Edits to a minibinder against a Chloroflexota PilT domain protein

The target is a PilT protein domain protein from Chloroflexota.

Target sequence: MRVVLDVNVFVSALISSRGAPRLIVDAWRDEAYALLLSAAILEEMARVLAYPRLAALHGMTAAEVADWLALVREESRIVEPTEQIDISADETDNRYLECAVAGGADYLVTGDKQHLLPLGAFRGIRIVSPATFAALLQIGPA

Starting minibinder: NEFLEKLFKRAENADTVDDLYYIFDVAIGYVTAGEEGIVPLDDDDFELVKKILEKIDEKLDELQ

Predicted starting complex, target first:
Amino acid sequence: MRVVLDVNVFVSALISSRGAPRLIVDAWRDEAYALLLSAAILEEMARVLAYPRLAALHGMTAAEVADWLALVREESRIVEPTEQIDISADETDNRYLECAVAGGADYLVTGDKQHLLPLGAFRGIRIVSPATFAALLQIGPA
Amino acid sequence: NEFLEKLFKRAENADTVDDLYYIFDVAIGYVTAGEEGIVPLDDDDFELVKKILEKIDEKLDELQ
């Protein structure tokens, strides 16, 4: 099973040991699914984790963030999208869709209720919330 | 900040673990948007975010 995760899922997972985002990332670490990444998503993750107020919440040093990013890059399937997708006004959404198409994703996991979730699916890729995906993996808060 | 005050009230009134996790994700997304200049996030706003996260942890402990 191949999956693309919204960057906010990773950020939330690093801030709290509880919740669907943390359960989803832990399941990835336990090899429950293959994580798809592109250079664009990895660059966004690096930028967002460096935001001062998010850094205050996750509490990781720059070195710890670099180690986390190296782990994510090493343990993911890196894809190189060749098709431009331009269906959302939010360009990060388009980068997720491009990665998902290029990698043959089964799921795209996002909290975006405005643009991505209303699609429900895109070219056979199911677009689901973190809560829905955690339930699908048979991992829940209790 | 009216948005964050409402979010704090939602955390106080949440009765399920799923609602608390949702409120947590909304709070984190708001900080990201604030860092990107999309929404207001001054120092008082960020203190309110931290209070929201503390309230969520308290409520999760009560439910477990």
């Amino acid at each position: 099973m191949r999956v693309v995760l919204d960057v906010n899922v990773f950020v939330s997972a690093l801030i709290s040991s509880r919740g669907a985002p943390r359960l989803i990332v832990d399941a990835w670490r336990d090899e429950a699914y293959a994580l798809l990444l592109s250079a664009a998503i990895l660059e966004e993750m690096a930028r967002v984790l460096a935001y001062p107020r998010l850094a205050a919440l996750h509490g990781m040093t720059a070195a710890e963030v670099a180690d986390w990013l190296a782990l994510v890059r090493e343990e993911s399937r890196i894809v190189e999208p060749t098709e431009q997708i331009d269906i959302s006004a939010d360009e990060t959404d388009n980068r997720y869709l491009e990665c998902a198409v290029a990698g043959g994703a089964d799921y795209l996991v996002t909290g975006d209720k405005q643009h991505l979730l209303p699609l429900g699916a895109f070219r056979g890729i199911r677009i689901v919330s973190p809560a829905t995906f955690a339930a699908l993996l048979q991992i829940g808060p209790a | 900040n009216e948005f964050l005050e409402k979010l704090f009230k939602r955390a106080e009134n949440a009765d399920t673990v799923d609602d608390l996790y949702y409120i947590f994700d909304v709070a984190i997304g708001y900080v990201t948007a604030g860092e990107e200049g999309i929404v207001p996030l001054d120092d008082d706003d960020f203190e309110l975010v931290k209070k929201i996260l503390e309230k969520i942890d308290e409520k999760l402990d009560e439910l477990q």

Every structure and binding outcome described here is a computed prediction, and nothing was measured.

Round 1 applies Asp25Asn/Thr32Ile to the starting design, the first incumbent, and the result ranks about the same. Both positions lie in the binder's second helix. Asn25 keeps the hydrogen bond to target Ser12, gives up contact with target Pro21 and bonds through its backbone to target Asn8. Ile32 rests against target Asn8, Val48 and Leu54, which threonine only grazed. The added packing brings no net benefit, and neither edit is kept.

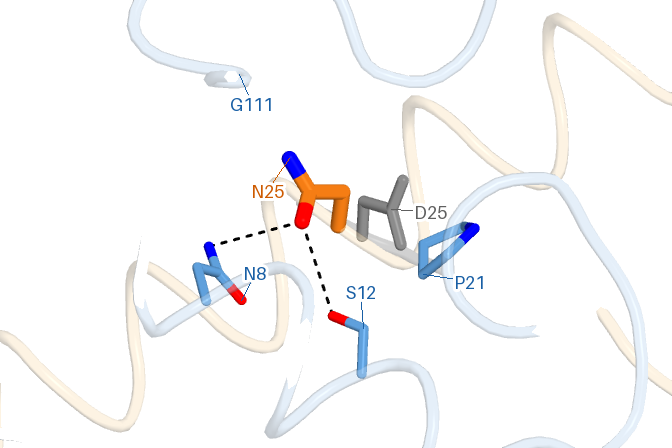
Asp25Asn near target Asn8, Ser12 and Pro21, with the old side chain gray, the new one orange and target residues blue. Throughout, dashed lines are the polar contacts of just the one model drawn; a bond that most other predictions lack is treated as absent in the text.

In round 2, Tyr21Thr/Val31Phe ranks far lower than the incumbent. Binder position 21, also in the second helix, shifts its contact from target Gly19 to Ala20 and Pro21. Phe31 meets target Arg53 and Leu54, as valine did. Salt bridges appear elsewhere, but binder Ile28 leaves target Ile15, and hydrogen bonds to target Ser12 and the Arg53 backbone disappear. The larger ring may be prying the helix away, though either edit could be responsible.

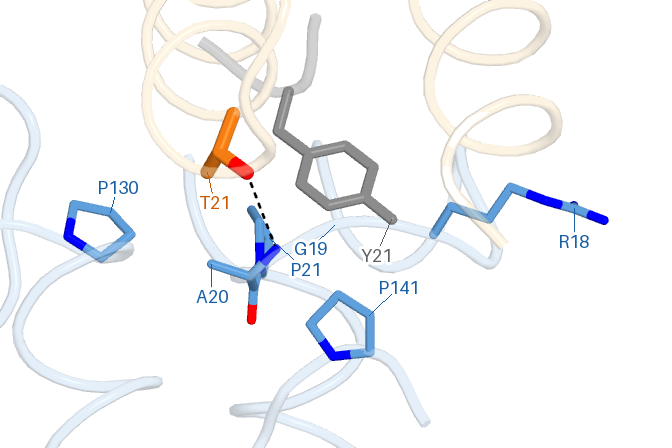
Tyr21Thr beside target Gly19, Ala20 and Pro21.

Gly29Ser/Val31Trp, in round 3, is predicted to bind far more weakly. The complex cannot be placed with confidence, so the new contacts are unknown. Binder Gly29 only brushed target Asn8, whereas Val31 sat against target Arg53 and Leu54. Two large losses involving aromatics at position 31 suggest that room there is limited.

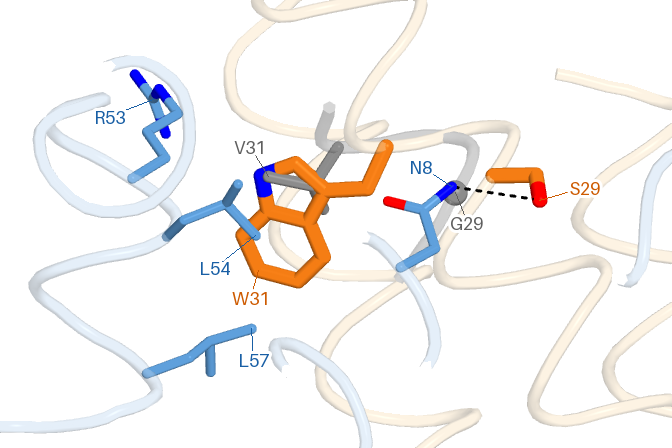
Val31Trp and Gly29Ser, with target Asn8, Arg53, Leu54 and Leu57.

Round 4 introduces Ile28Tyr/Phe46Tyr, which ranks far lower and also yields no reliable bound structure. In the incumbent, Ile28 lies against target Ile15, and Phe46, in the binder's third helix, covers target Arg53, Ala56 and Leu57. Both edits add bulk and a hydroxyl at largely nonpolar contacts, where crowding or an unpaired polar group could be costly.

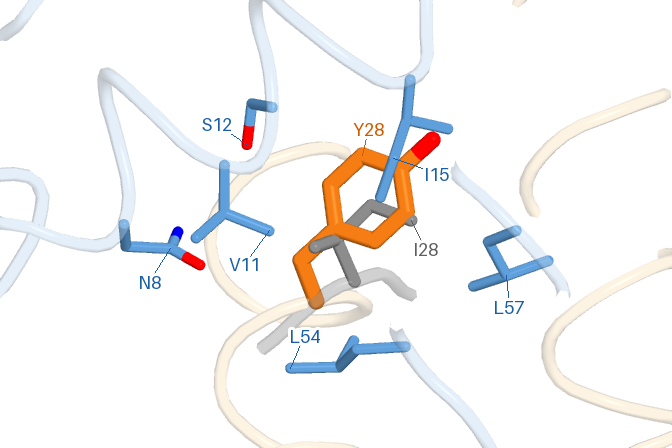
Ile28Tyr among target Val11, Ser12, Ile15 and Leu54.

With Ile28Val/Glu35Arg, round 5 ranks far below the incumbent. Val28 still reaches target Ile15 and also touches Asn8 and Val11. Glu35, in the binder's second helix, had lain against target Tyr51 and Arg53 and hydrogen-bonded to the Arg53 backbone. Arginine loses that bond and brings a positive charge close to target Arg47, while binder Glu36 loses its hold on target Tyr51. Repulsion is a plausible cause, although the valine may contribute.

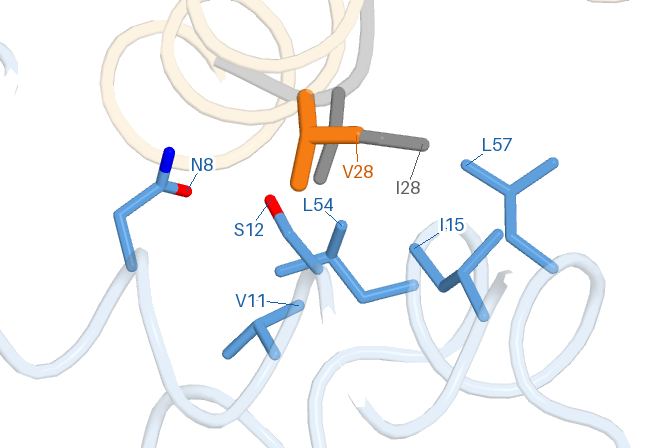
Ile28Val near target Asn8, Val11 and Ile15.

Round 6 tests Tyr21Asp/Leu60Ile, and the design ranks far higher, becoming the incumbent. Where tyrosine simply leaned on target Gly19, Asp21 also touches target Ala20 and hydrogen-bonds to its backbone. A short carboxylate is well suited to accepting a bond from an exposed amide where a loop enters a helix. Ile60, in the binder's third helix, meets target Arg18 as leucine did. Elsewhere, binder Asp57 gains a hydrogen bond to target Ser16, binder Asp18 reaches target Ala131, and binder Asp25 releases target Ser12. The contacts point toward Asp21, but its effect is not isolated.

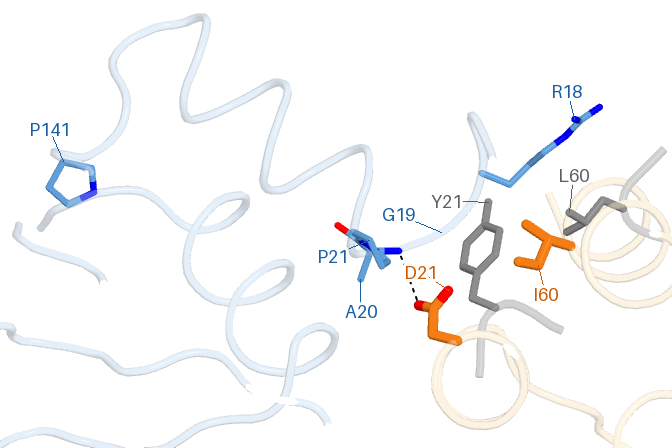
Tyr21Asp and Leu60Ile, with target Arg18, Gly19, Ala20 and Pro21.

Asp21Trp/Asp42Gln, in round 7, ranks lower than this new incumbent. Trp21 spreads over target Ser16, Arg18 and Gly19 but forfeits the Ala20 bond. Binder Asp57 loses its bond to target Ser16 and its packing against Arg18, and binder Asp25 trades target Asn8 for Ser12. Binder loop position 42 only skims target Arg53 in either form. Broad aromatic contact seems a poor substitute for these polar links.

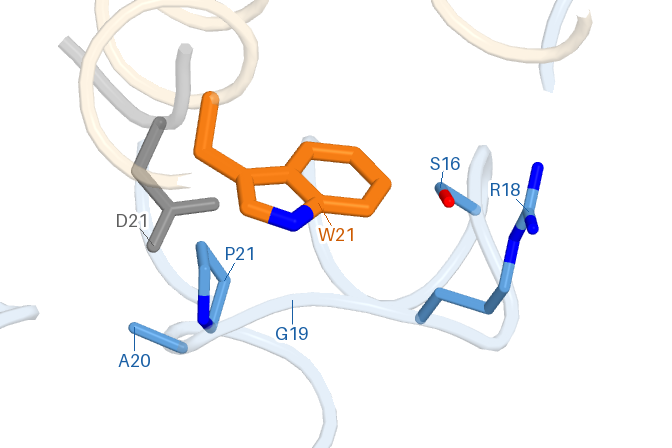
Asp21Trp beside target Ser16, Arg18, Gly19 and Ala20.

In round 8, Tyr22Asp/Gly29Glu leaves the ranking essentially unchanged. Asp22, in the binder's second helix, replaces tyrosine's packing against target Lys113 with a salt bridge, while Glu29 makes only glancing contact with target Asn8, Gly111 and Asp112. An ion pair with a flexible loop lysine may be worth no more than the packing it replaces. The incumbent stays.

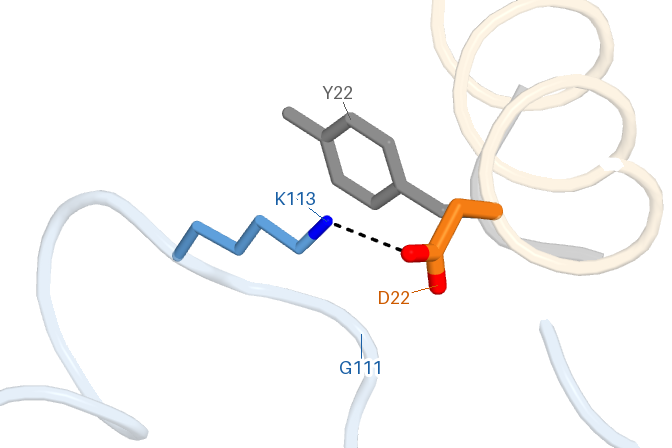
Tyr22Asp near target Gly111 and Lys113.

For round 9 the edits are Asp25Gln/Glu36Trp, and predicted binding is much weaker. Binder Asp25 had hydrogen-bonded to target Asn8, but the longer glutamine only grazes that residue and its surroundings. Trp36 retains glutamate's packing and hydrogen bond with target Tyr51, although binder Thr32 loses contact with that ring. The lost bond and the added bulk are both possible causes.

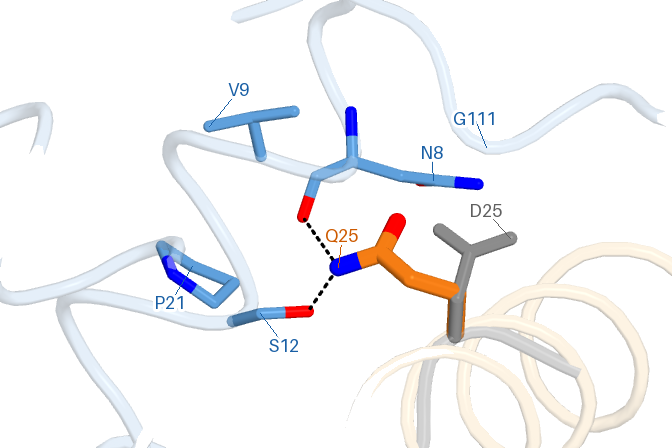
Asp25Gln near target Asn8, Val9, Ser12 and Pro21.

Round 10 combines Tyr22Asp/Phe46Trp and ranks far lower. Asp22 again pairs with target Lys113. Trp46 keeps target Arg53 and Leu57 but loses Ala56. Other contacts slip too: binder Lys50 leaves target Leu57, Asp21 stops packing against target Ala20, and Asp25 swaps target Asn8 for Ser12. Since Tyr22Asp was tolerated in round 8, suspicion falls on the larger ring, which may unseat the binder.

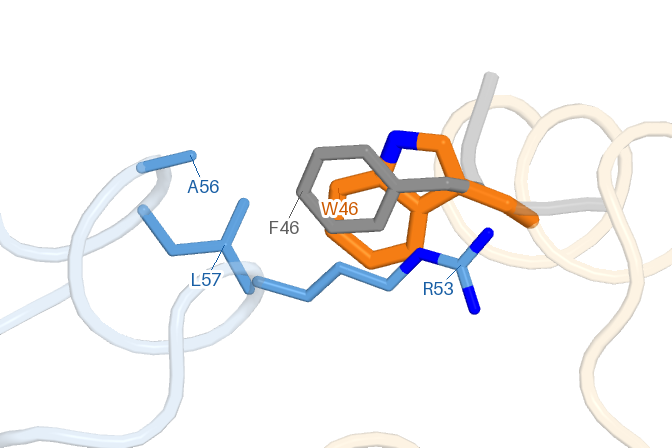
Phe46Trp with target Arg53, Ala56 and Leu57.

Glu35Val/Asp57Trp ranks far lower in round 11, and no dependable binding geometry emerges. Valine cannot reproduce binder Glu35's side-chain hydrogen bonding near the backbone of target Arg53. Tryptophan removes the carboxylate with which binder Asp57, in the third helix, engaged target Ser16 and Arg18. Losing polar anchors on both helices could explain the result.

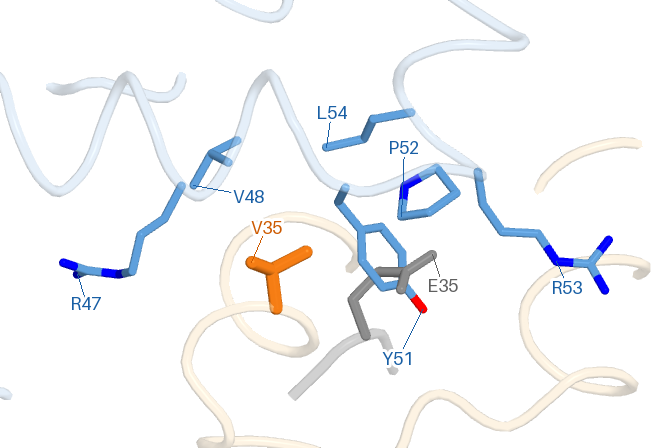
Glu35Val near target Arg47, Tyr51 and Arg53.

Round 12 brings Asp25Glu/Glu36Gln, which is predicted to bind more weakly. Glu25 keeps a hydrogen bond to target Asn8 and adds further bonds there and to Ser12, along with contact to Pro21. Gln36 still lies against target Tyr51 but no longer bonds to it, and binder Asp57 loses its bond to target Ser16. The gains at position 25 apparently fail to offset these losses.

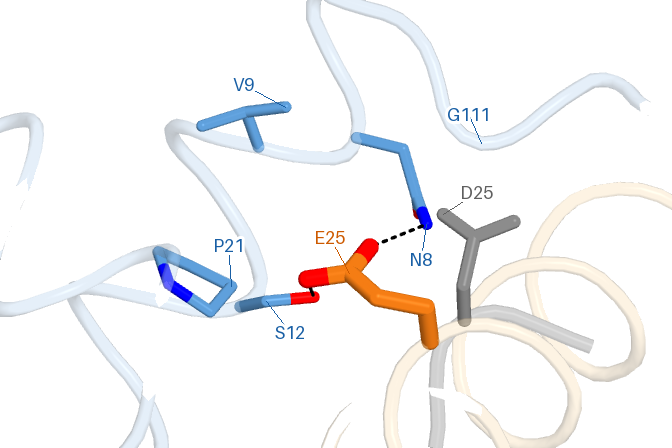
Asp25Glu near target Asn8, Ser12 and Pro21.

In round 13, Asp18Glu/Ile38Lys ranks higher and takes over as the incumbent. Glu18, in the binder's second helix, touches target Ala131 just as aspartate did, and binder loop position 38 has no stable target contact before or after. The contacts do not explain the gain. Glutamate generally favors helices more than aspartate does, and lysine suits solvent better than isoleucine, so the benefit may lie within the binder.

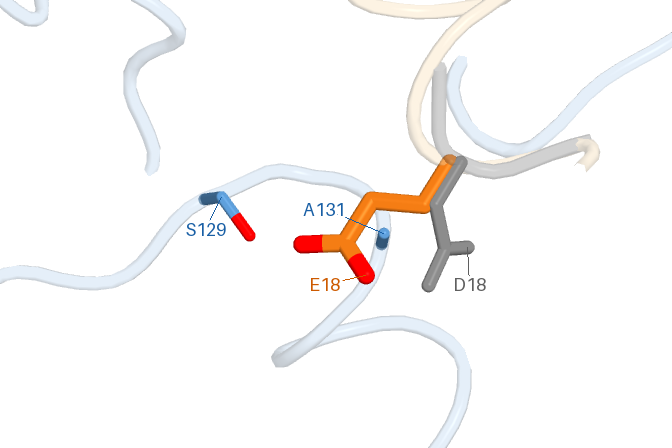
Asp18Glu beside target Ser129 and Ala131.

Asp42Pro/Asp57Leu, the pair in round 14, ranks below the updated incumbent. Binder position 42 remains at the fringe of target Arg53. Leu57 on the binder lies against target Ser16 and Arg18, but cannot make aspartate's hydrogen bond to the first or salt bridge to the second. That loss is the likelier explanation, although proline could also constrain the binder's loop.

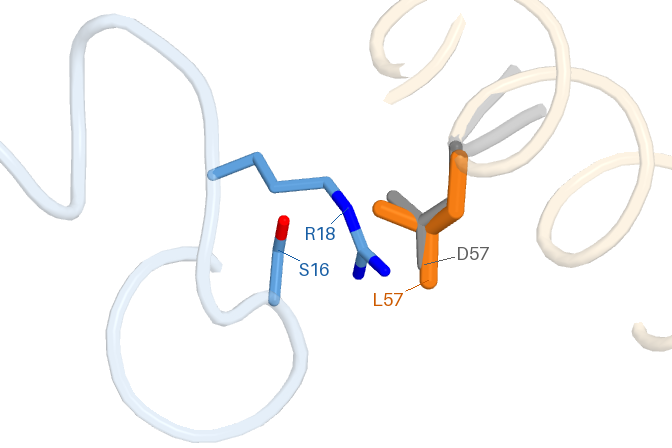
Asp57Leu with target Ser16 and Arg18.

Round 15 tries Tyr22Asp/Asp42Ser, with no appreciable change in rank, and the incumbent is retained. Asp22 both packs against target Lys113 and forms a salt bridge with it, while Ser42, like aspartate, scarcely reaches target Arg53. Both binder positions appear to tolerate these replacements.

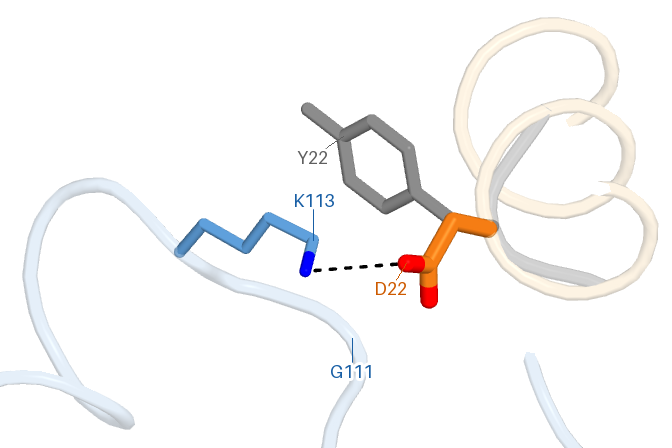
Tyr22Asp with target Gly111 and Lys113.

In round 16, Asp25Asn/Asp57Leu ranks lower. Asn25 preserves the hydrogen bond to target Asn8 and adds one through its backbone. Binder Leu57 merely rests on target Arg18, again without the salt bridge or the bond to target Ser16. Because Asp57Leu accompanies a loss with two different partners, and Asp25Asn was tolerated in round 1, the aspartate at 57 probably matters.

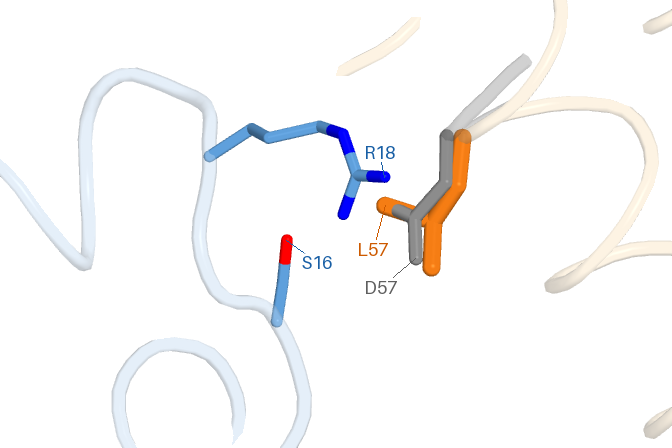
Asp57Leu beside target Ser16 and Arg18.

The best design overall is the incumbent from round 13, which carries Asp18Glu/Tyr21Asp/Ile38Lys/Leu60Ile. It ranks far higher than the starting design, and its interface is predicted with confidence.

Final sequence: NEFLEKLFKRAENADTVEDLDYIFDVAIGYVTAGEEGKVPLDDDDFELVKKILEKIDEKIDELQ

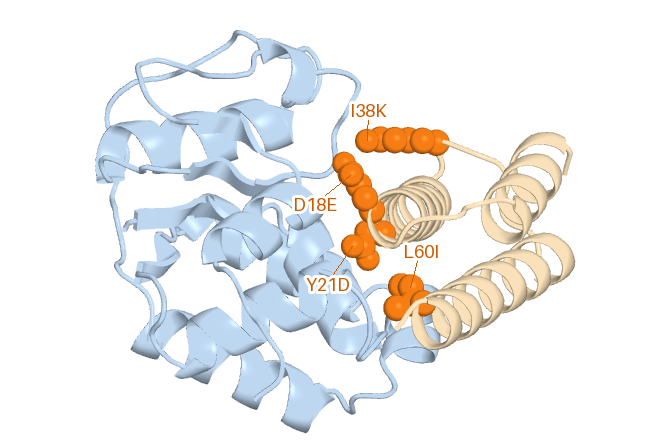
The final complex, with the target pale blue, the binder pale orange and side chains that differ from the start shown as orange spheres.

The predictions favor a binder with well-placed acidic groups around a closely fitted nonpolar center. Near the target's Ser16–Ala20 stretch, they favor binder Asp21 for the Ala20 backbone and Asp57 for Ser16 and Arg18, with binder Ile60 and Asp61 also engaging that arginine. Across the interface, binder Glu35 bonds to the backbone of target Arg53, Glu36 bonds to target Tyr51, and the unedited Leu41 and Asp43 help hold Arg53. Binder position 25 appears to prefer a short polar residue, aspartate or asparagine, facing target Asn8.

In the center, the favored designs keep binder Phe24 and Ile28 against target Ile15, Val31 against target Arg53 and Leu54, and Phe46 against target Arg53, Ala56 and Leu57. Binder positions 22 and 42 look more permissive. Because the edits came in pairs, individual assignments remain inferences, but the predictions argue against larger aromatics at binder positions 28, 31 and 46, a positive charge at 35, longer side chains at 25, and hydrophobic replacements for the aspartates at 21 and 57.